The target is a SirA-like protein from Eubacteriales: MYELDCLGDMCPIPIMKLKQCKQIKEKGGQLKLVTDHSCVVESISDYCRKQKLQIHVVEPMNGIWELYIEN

The starting binder is an antibody Fv: VH: EVQLVQSGAEVKKPGSSVKVSCKASGYTFTRYHMHWVRQAPGQGLEWIGEIYTGNGKANYNQKFKDRATLTVDKSTSTAYMELSSLRSEDTAVYYCARWYYDDDTDELTAIWGQGTLVTVSS VL: DIQMTQSPSSVSASVGDRVTITCKASQGDPYLTAWYQQKPGKSPKLLIYAIDGLPSGVPSRFSDSGSGTDFTLTISSLQPEDFATYFCQQWGKYSLTFGGGTKVEIK

In silico complex, binder last:
Amino acid sequence: MYELDCLGDMCPIPIMKLKQCKQIKEKGGQLKLVTDHSCVVESISDYCRKQKLQIHVVEPMNGIWELYIEN
Amino acid sequence: EVQLVQSGAEVKKPGSSVKVSCKASGYTFTRYHMHWVRQAPGQGLEWIGEIYTGNGKANYNQKFKDRATLTVDKSTSTAYMELSSLRSEDTAVYYCARWYYDDDTDELTAIWGQGTLVTVSS
Amino acid sequence: DIQMTQSPSSVSASVGDRVTITCKASQGDPYLTAWYQQKPGKSPKLLIYAIDGLPSGVPSRFSDSGSGTDFTLTISSLQPEDFATYFCQQWGKYSLTFGGGTKVEIK
Repeated sequence: MYELDCLGDMCPIPIMKLKQCKQIKEKGGQLKLVTDHSCVVESISDYCRKQKLQIHVVEPMNGIWELYIEN
Repeated sequence: EVQLVQSGAEVKKPGSSVKVSCKASGYTFTRYHMHWVRQAPGQGLEWIGEIYTGNGKANYNQKFKDRATLTVDKSTSTAYMELSSLRSEDTAVYYCARWYYDDDTDELTAIWGQGTLVTVSS
Repeated sequence: DIQMTQSPSSVSASVGDRVTITCKASQGDPYLTAWYQQKPGKSPKLLIYAIDGLPSGVPSRFSDSGSGTDFTLTISSLQPEDFATYFCQQWGKYSLTFGGGTKVEIK
């Protein structure tokens, strides 16, 4: 699975990177996004809802989120 | 309406500390980072650091790491920046700021407090 | 840490002039950038970001461009209300870095 490493990236950087990602453009495309900024979790979740993308969010450590996104 | 309202101007002596407040309204305070930026008279902007208001985790510009402390009070939706061991070079306007990306409009929004002048003089 | 060199430090220009302000970053990506306008006594205002990200209400005479570590702000036809100081900014990992500023004065 393609991993988009967004640790240390502030808003708006991760959503801009995600929008450029070819791995999510096609049906059945998948990626994992990793962030430590909560505003990123909010913005990516909202984007996925609007784009009809599946998203699963886990917090394996306090303040670190893994976002699993599937087309 | 989203607003960031900061505490009033302060005059400090060298060696002392200052604590500037930034009260937020019009959005869910605990879901966003708050940033602090300063501007010396006639000069550019310097990023001091950020804090996630939900859990109080802060990241600092290396220049300020030993002297700056960012905190929050969730009950009052207020962020604080404390700068210790003040010197005359710390005379500046201190801003709190919040960036938000609206994915509906594809627009970045930046909201700044009005600024707090801190003057460090003998 | 990203270091930013902004030039010129000031410019004196007439209404209608084309004004170009340049920032050079020590490293980074021009798409991780923003420009701010600040008028005396006021907080900074976001003008444009990420090459082509023009917020609502910002006049179209403002544009930006970037290549490598260089990026520019252009005012195509300077207006009296454009008298202000302009700052570039770049996002880095766990950091924000601003340029030193360019004061635009109307002749």

The site combines target loops around G8, M10, P12 and H37 with helices carrying nonpolar I13 and I15 and charged K19, E42, D46 and K50. At the start, light CDR3 lies along the M10 loop, while heavy CDR3 reaches the helices. Numbering is sequential along each chain, and binder residues are marked heavy or light. All structures and binding effects described here come from a prediction model, not from laboratory measurement.

What does heavy Y101R + light K93Y do to the starting design? Computed binding goes up, and both replacements are carried forward. Heavy Y101 rested on target P12 and I15, whereas arginine lies against target E42 and S43 and forms a salt bridge with D46. Light K93 had a salt bridge to target D9 and hydrogen bonds to the target backbone, but sat near the like charge of K17; tyrosine simply rests on G8. The pose shifts too, and neither replacement can be credited alone.

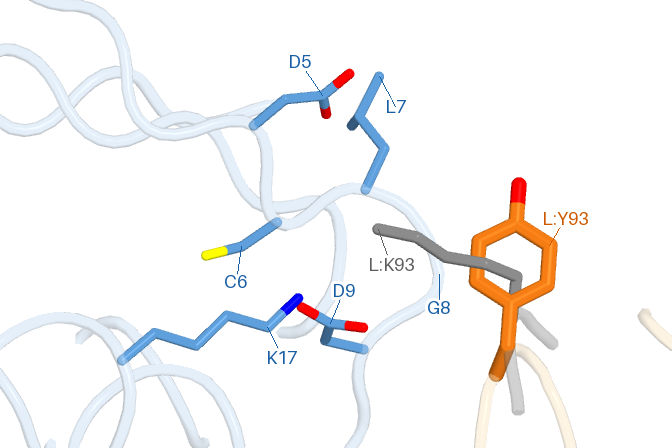
Light K93Y, with the old side chain gray, the new one orange, and target residues including G8, D9 and K17 blue. These views use one predicted model apiece and draw its polar contacts as dashes; only those that persist from model to model count as bonds in the text.

How does heavy Y52V + D106Q compare with the best design so far? Computed binding goes down sharply. Heavy Y52 lay against target G63 and W65, and heavy D106 paired with target K50, though close to acidic D46. The variant has no reliable pose, so the loss of the ring and of the charge are only possible causes.

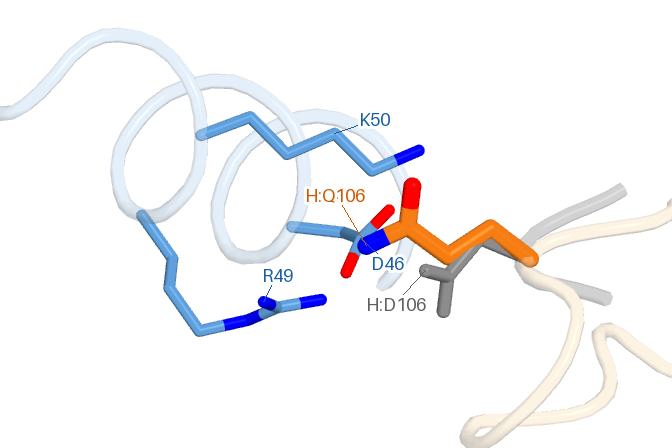
Heavy D106Q, overlaid on the earlier pose, near target D46, R49 and K50.

What follows from light G92Y + Y93R? Computed binding goes down. Light position 92 only grazes the target as either glycine or tyrosine. Light R93 keeps the contact with target G8 and adds a salt bridge to D5 and a hydrogen bond to the L7 backbone. Light Y94 loses its contact with target H37, but the contacts overall do not clearly explain the decline.

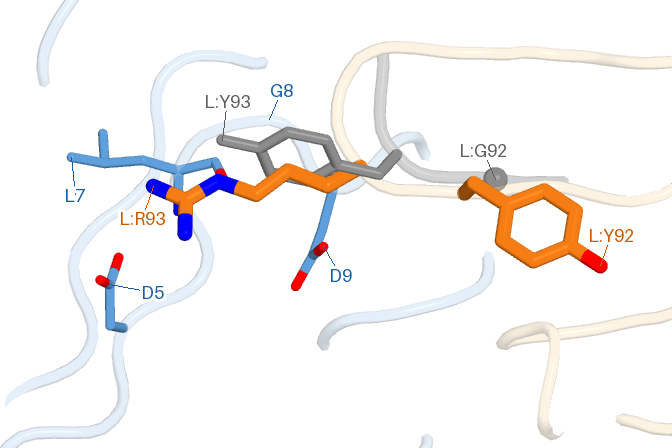
Light G92Y + Y93R beside target D5, L7, G8 and D9.

What about heavy H33L + light W91F? This trial sends computed binding far down. Heavy H33 leaned on target H37, while light W91 covered target M10, P12 and I13. A smaller ring may cover that nonpolar patch less well, but the variant cannot be placed with confidence and the two effects cannot be separated.

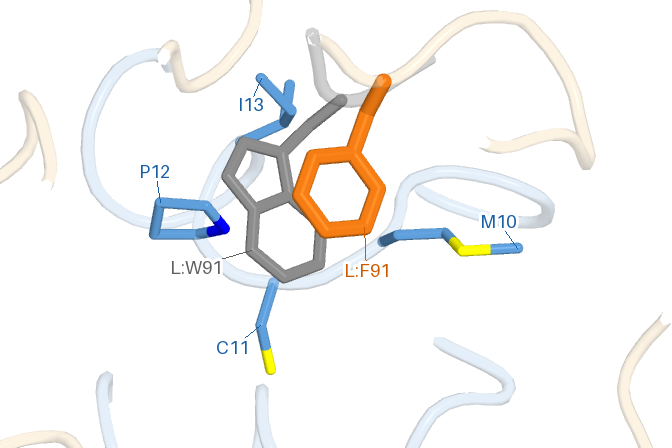
Light W91F, overlaid on the earlier pose, with target M10, P12 and I13.

What happens with heavy N55D? Computed binding goes down a long way. The asparagine made a hydrogen bond to the backbone of target N62, which aspartate hardly reaches. Heavy G54 also loses its bond to target N62, and heavy D106 its salt bridge to target K50. This pose probably relies on the amide as a hydrogen bond donor, a role aspartate cannot fill.

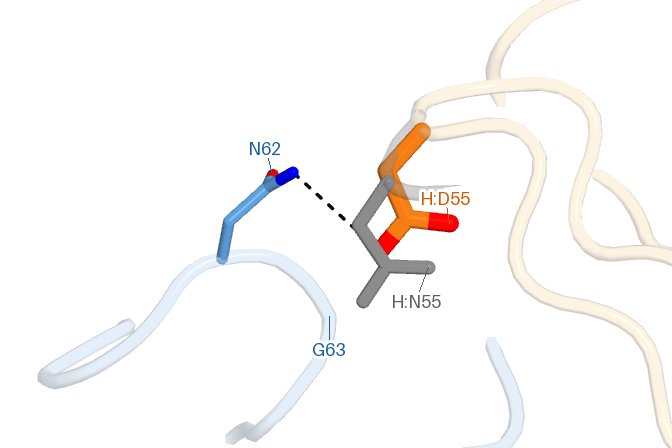
Heavy N55D beside target N62 and G63.

How does heavy E50L fare? Computed binding goes steeply down. The glutamate touched target M10 and hydrogen bonded to H37, and no dependable pose emerges with leucine. A branched, wholly nonpolar side chain may be a poor neighbour for that histidine.

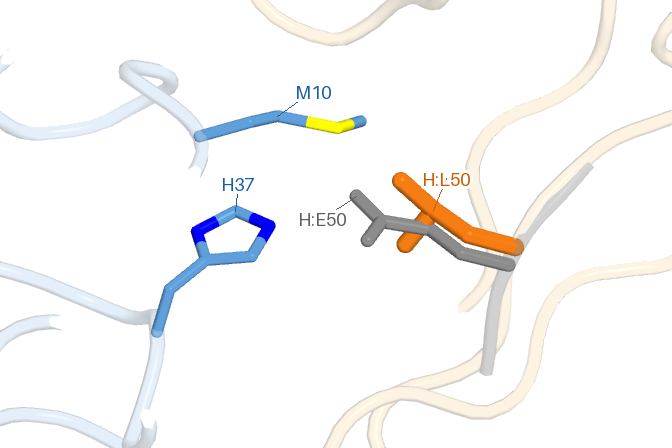
Heavy E50L, overlaid on the earlier pose, with target M10 and H37.

What is the effect of heavy Y100R? It brings computed binding down. Both side chains merely brush target E42, so the added positive charge finds no salt bridge. Light I51 gains a contact with target I15, which leaves the decline unexplained.

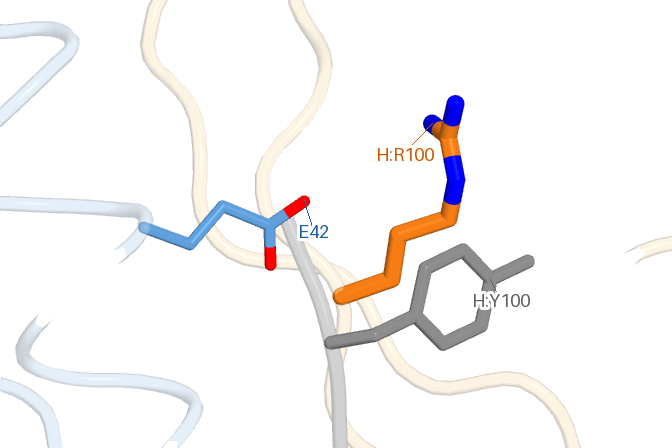
Heavy Y100R near target E42.

Where does light W91L + Y93W lead? Computed binding goes down. Light L91 still reaches target M10 and I13 but gives up P12, and heavy H35 comes away from target M10. Light W93 stays on target G8 and adds a hydrogen bond to the L7 backbone. Thinner coverage of the nonpolar patch may outweigh that bond.

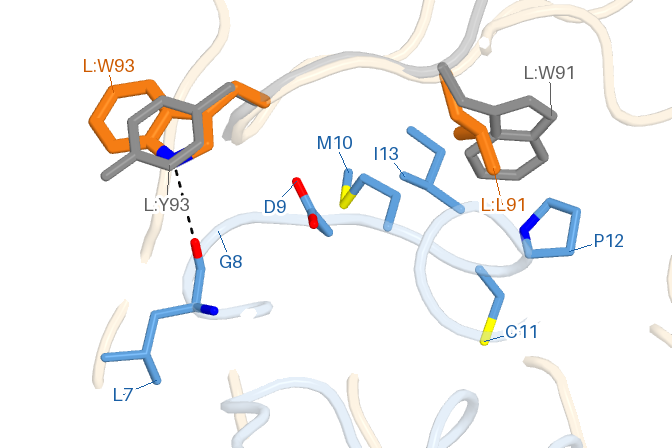
Light W91L + Y93W along the target stretch from L7 to I13.

And light Y31R + W91I? Here computed binding goes down heavily. Light Y31 touched target I13, whereas arginine lies against M16. Light I91 meets target M10, P12 and I13, just as tryptophan did, so the contacts offer no clear cause. A broad, flat ring may fit there better, although the new charge could also be responsible.

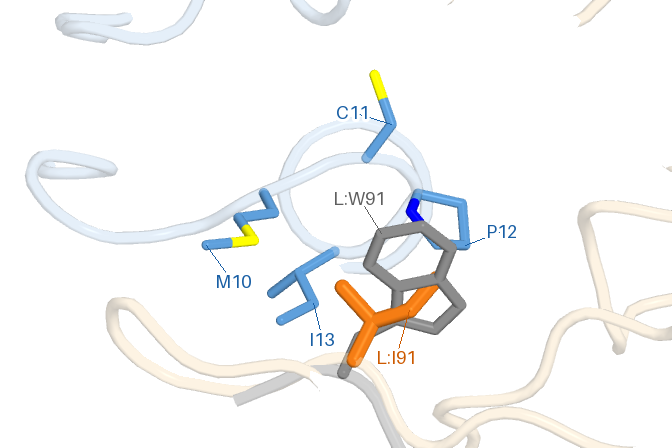
Light W91I against target M10, P12 and I13.

What comes of light Y94W? Computed binding goes down by a wide margin, and the model finds no convincing pose. Light Y94 fitted against target G8, D36 and H37, with hydrogen bonds to D36 and the G8 backbone. Tryptophan is larger and lacks the hydroxyl, so it probably cannot link these two target loops in the same way.

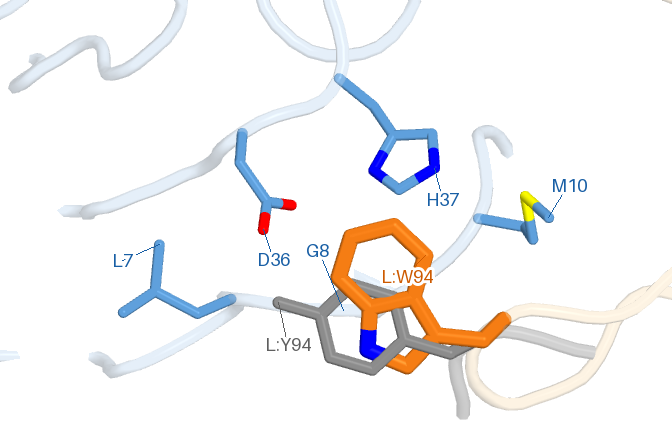
Light Y94W among target G8, M10, D36 and H37.

How does the design respond to light Y31W? Computed binding stays about level, and the replacement is not kept. Tyrosine touched target I13, while tryptophan makes no lasting contact. That suggests the position contributes little in this pose.

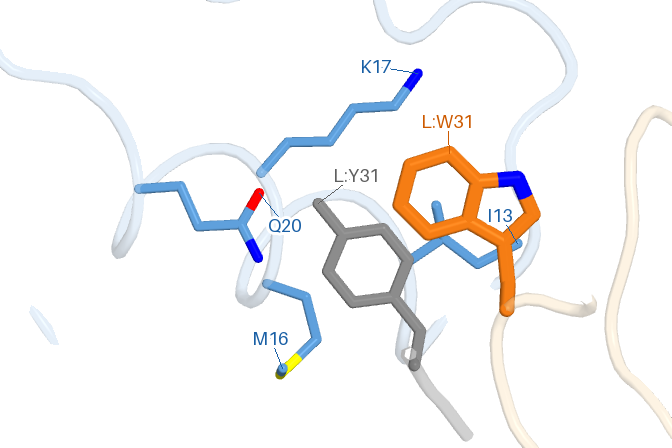
Light Y31W near target I13, M16, K17 and Q20.

What does light G92L + S95M bring? Computed binding goes far down. Both original residues are small and only skimmed the target's M10 loop. Larger ones might crowd it or reshape light CDR3, but there is no trustworthy pose to confirm either idea.

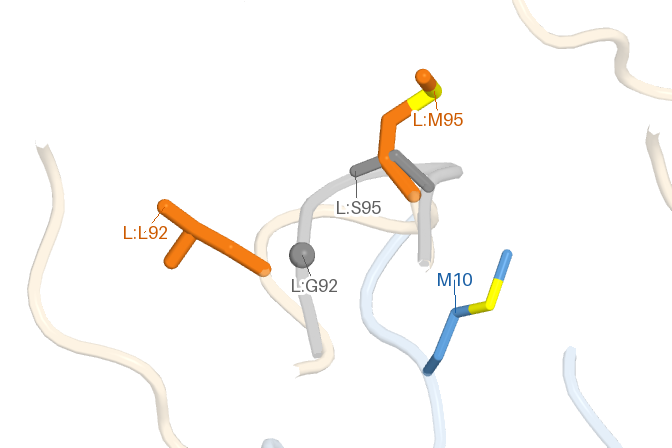
Light G92L + S95M, overlaid on the earlier pose, beside target M10.

What happens with heavy N55D + R101Y? Computed binding goes up, making this the best design so far. The pose shifts as heavy position 101 gives up its salt bridge to target D46 and the restored tyrosine settles on nonpolar P12, I15 and M16. Heavy R31 now pairs with target D46, and heavy H33 and Y52 meet target C39. Heavy position 55 trades the backbone of target N62 for a hydrogen bond to S38. Aspartate alone was costly earlier, so its value appears to depend on the partner that the pose offers.

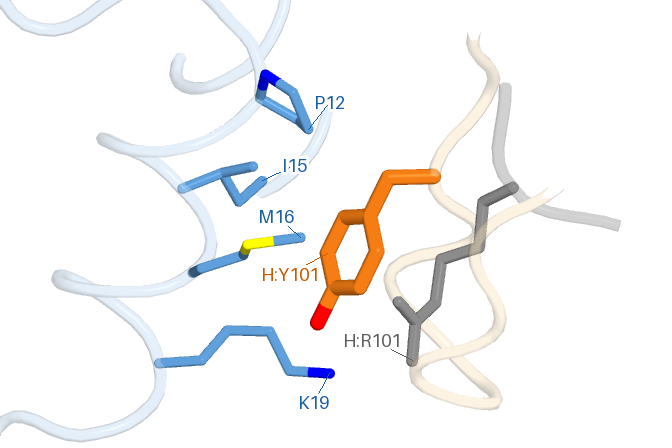
Heavy R101Y, with the old binder overlaid on the new pose, beside target P12, I15, M16 and K19.

How does heavy Y52R perform in this setting? Computed binding goes down sharply. Tyrosine lay on target C39 and hydrogen bonded to E42; arginine instead meets S38, W65 and the backbone of D36. Despite some gains elsewhere, heavy D55 loses target S38 and heavy Y101 loses target P12 and M16. The ring may therefore help hold the heavy chain in position.

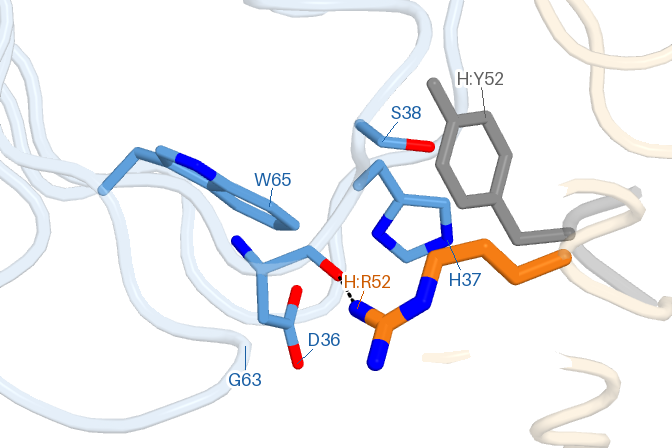
Heavy Y52R, with the old binder overlaid on the new pose, near target D36, S38 and W65.

What does heavy E50N do? Computed binding goes up, and the replacement is kept. Glutamate rested on target M10, which asparagine scarcely touches. However, heavy N59 now contacts target M10 and hydrogen bonds to H37, and light W91 gains target P12. The benefit seems indirect: a shorter, neutral side chain may let its neighbours settle against the target.

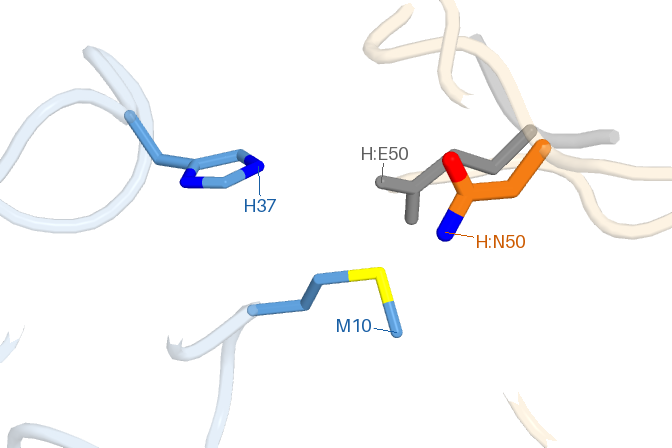
Heavy E50N with target M10 and H37.

What about heavy R31D + N59T? Computed binding goes a long way down. Heavy R31 formed salt bridges with target E42 and D46, whereas aspartate, which shares their charge, has no stable contact. Heavy T59 only grazes target M10 and H37, losing the asparagine's hydrogen bond. Either loss, or both, could account for the result.

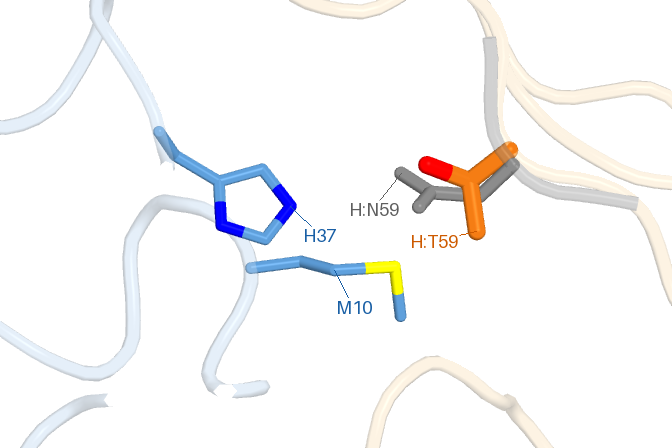
Heavy N59T beside target M10 and H37.

How does heavy N50G compare? Computed binding is essentially unchanged, so asparagine stays. Glycine loses the faint contact with target M10, while heavy H33, H35 and W47 close in on that methionine. These neighbours may compensate, which suggests that heavy position 50 need not touch the target itself.

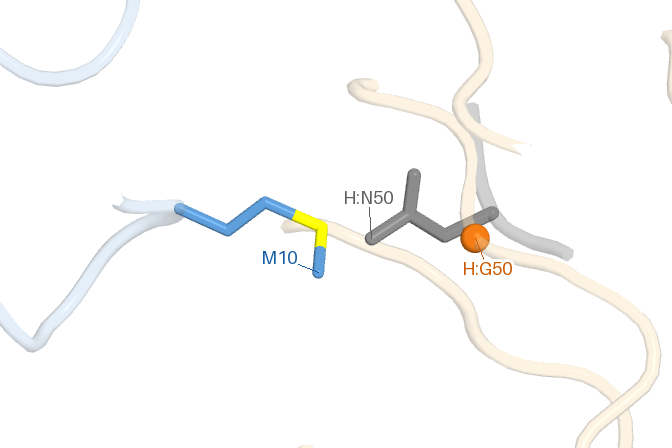
Heavy N50G near target M10.

The best design overall carries heavy E50N + heavy N55D + light K93Y, and its computed binding is far above that of the start: VH: EVQLVQSGAEVKKPGSSVKVSCKASGYTFTRYHMHWVRQAPGQGLEWIGNIYTGDGKANYNQKFKDRATLTVDKSTSTAYMELSSLRSEDTAVYYCARWYYDDDTDELTAIWGQGTLVTVSS VL: DIQMTQSPSSVSASVGDRVTITCKASQGDPYLTAWYQQKPGKSPKLLIYAIDGLPSGVPSRFSDSGSGTDFTLTISSLQPEDFATYFCQQWGYYSLTFGGGTKVEIK

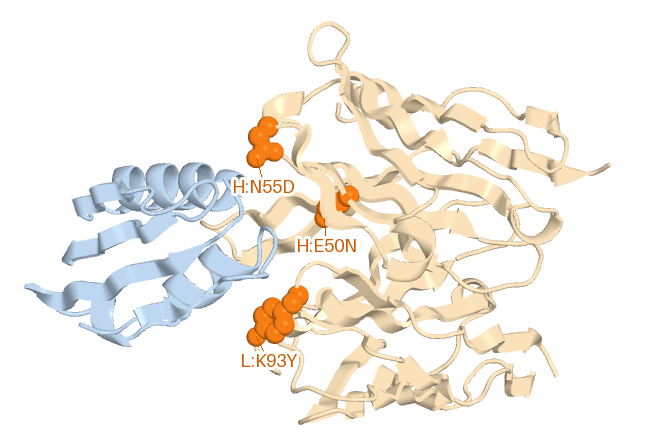
The whole final complex, with the target pale blue, the binder pale orange, and side chains that differ from the start as orange spheres.

Against this target, the predictions favor aromatic side chains over the nonpolar patch: light W91 on target P12 and I13, and heavy Y101 on target P12, I15 and M16. The evidence for both comes from paired replacements. Single replacements support tyrosine where a ring and hydrogen bonding work together, with light Y94 between target G8 and D36 and heavy Y52 at target C39 and E42. In the final pose, light Y93 also lies on target G8 and D9, and light Y31 runs along the target helix from I13 to Q20.

Around these rings, the favored design matches charges, with heavy R31 facing target E42 and D46, and heavy D103, D104 and D106 facing target K50 and K19. Short polar side chains add hydrogen bonds, heavy D55 to target S38 and heavy N59 to target H37, while heavy position 50 does best small and uncharged.

The predictions weigh against leucine at heavy 50, arginine at heavy 52 or 100, tryptophan at light 94, and heavy D55 alongside heavy R101. Less certainly, because other replacements came with them, they also disfavor shrinking light W91, adding bulk at light G92 and S95, and reversing the charge of heavy R31.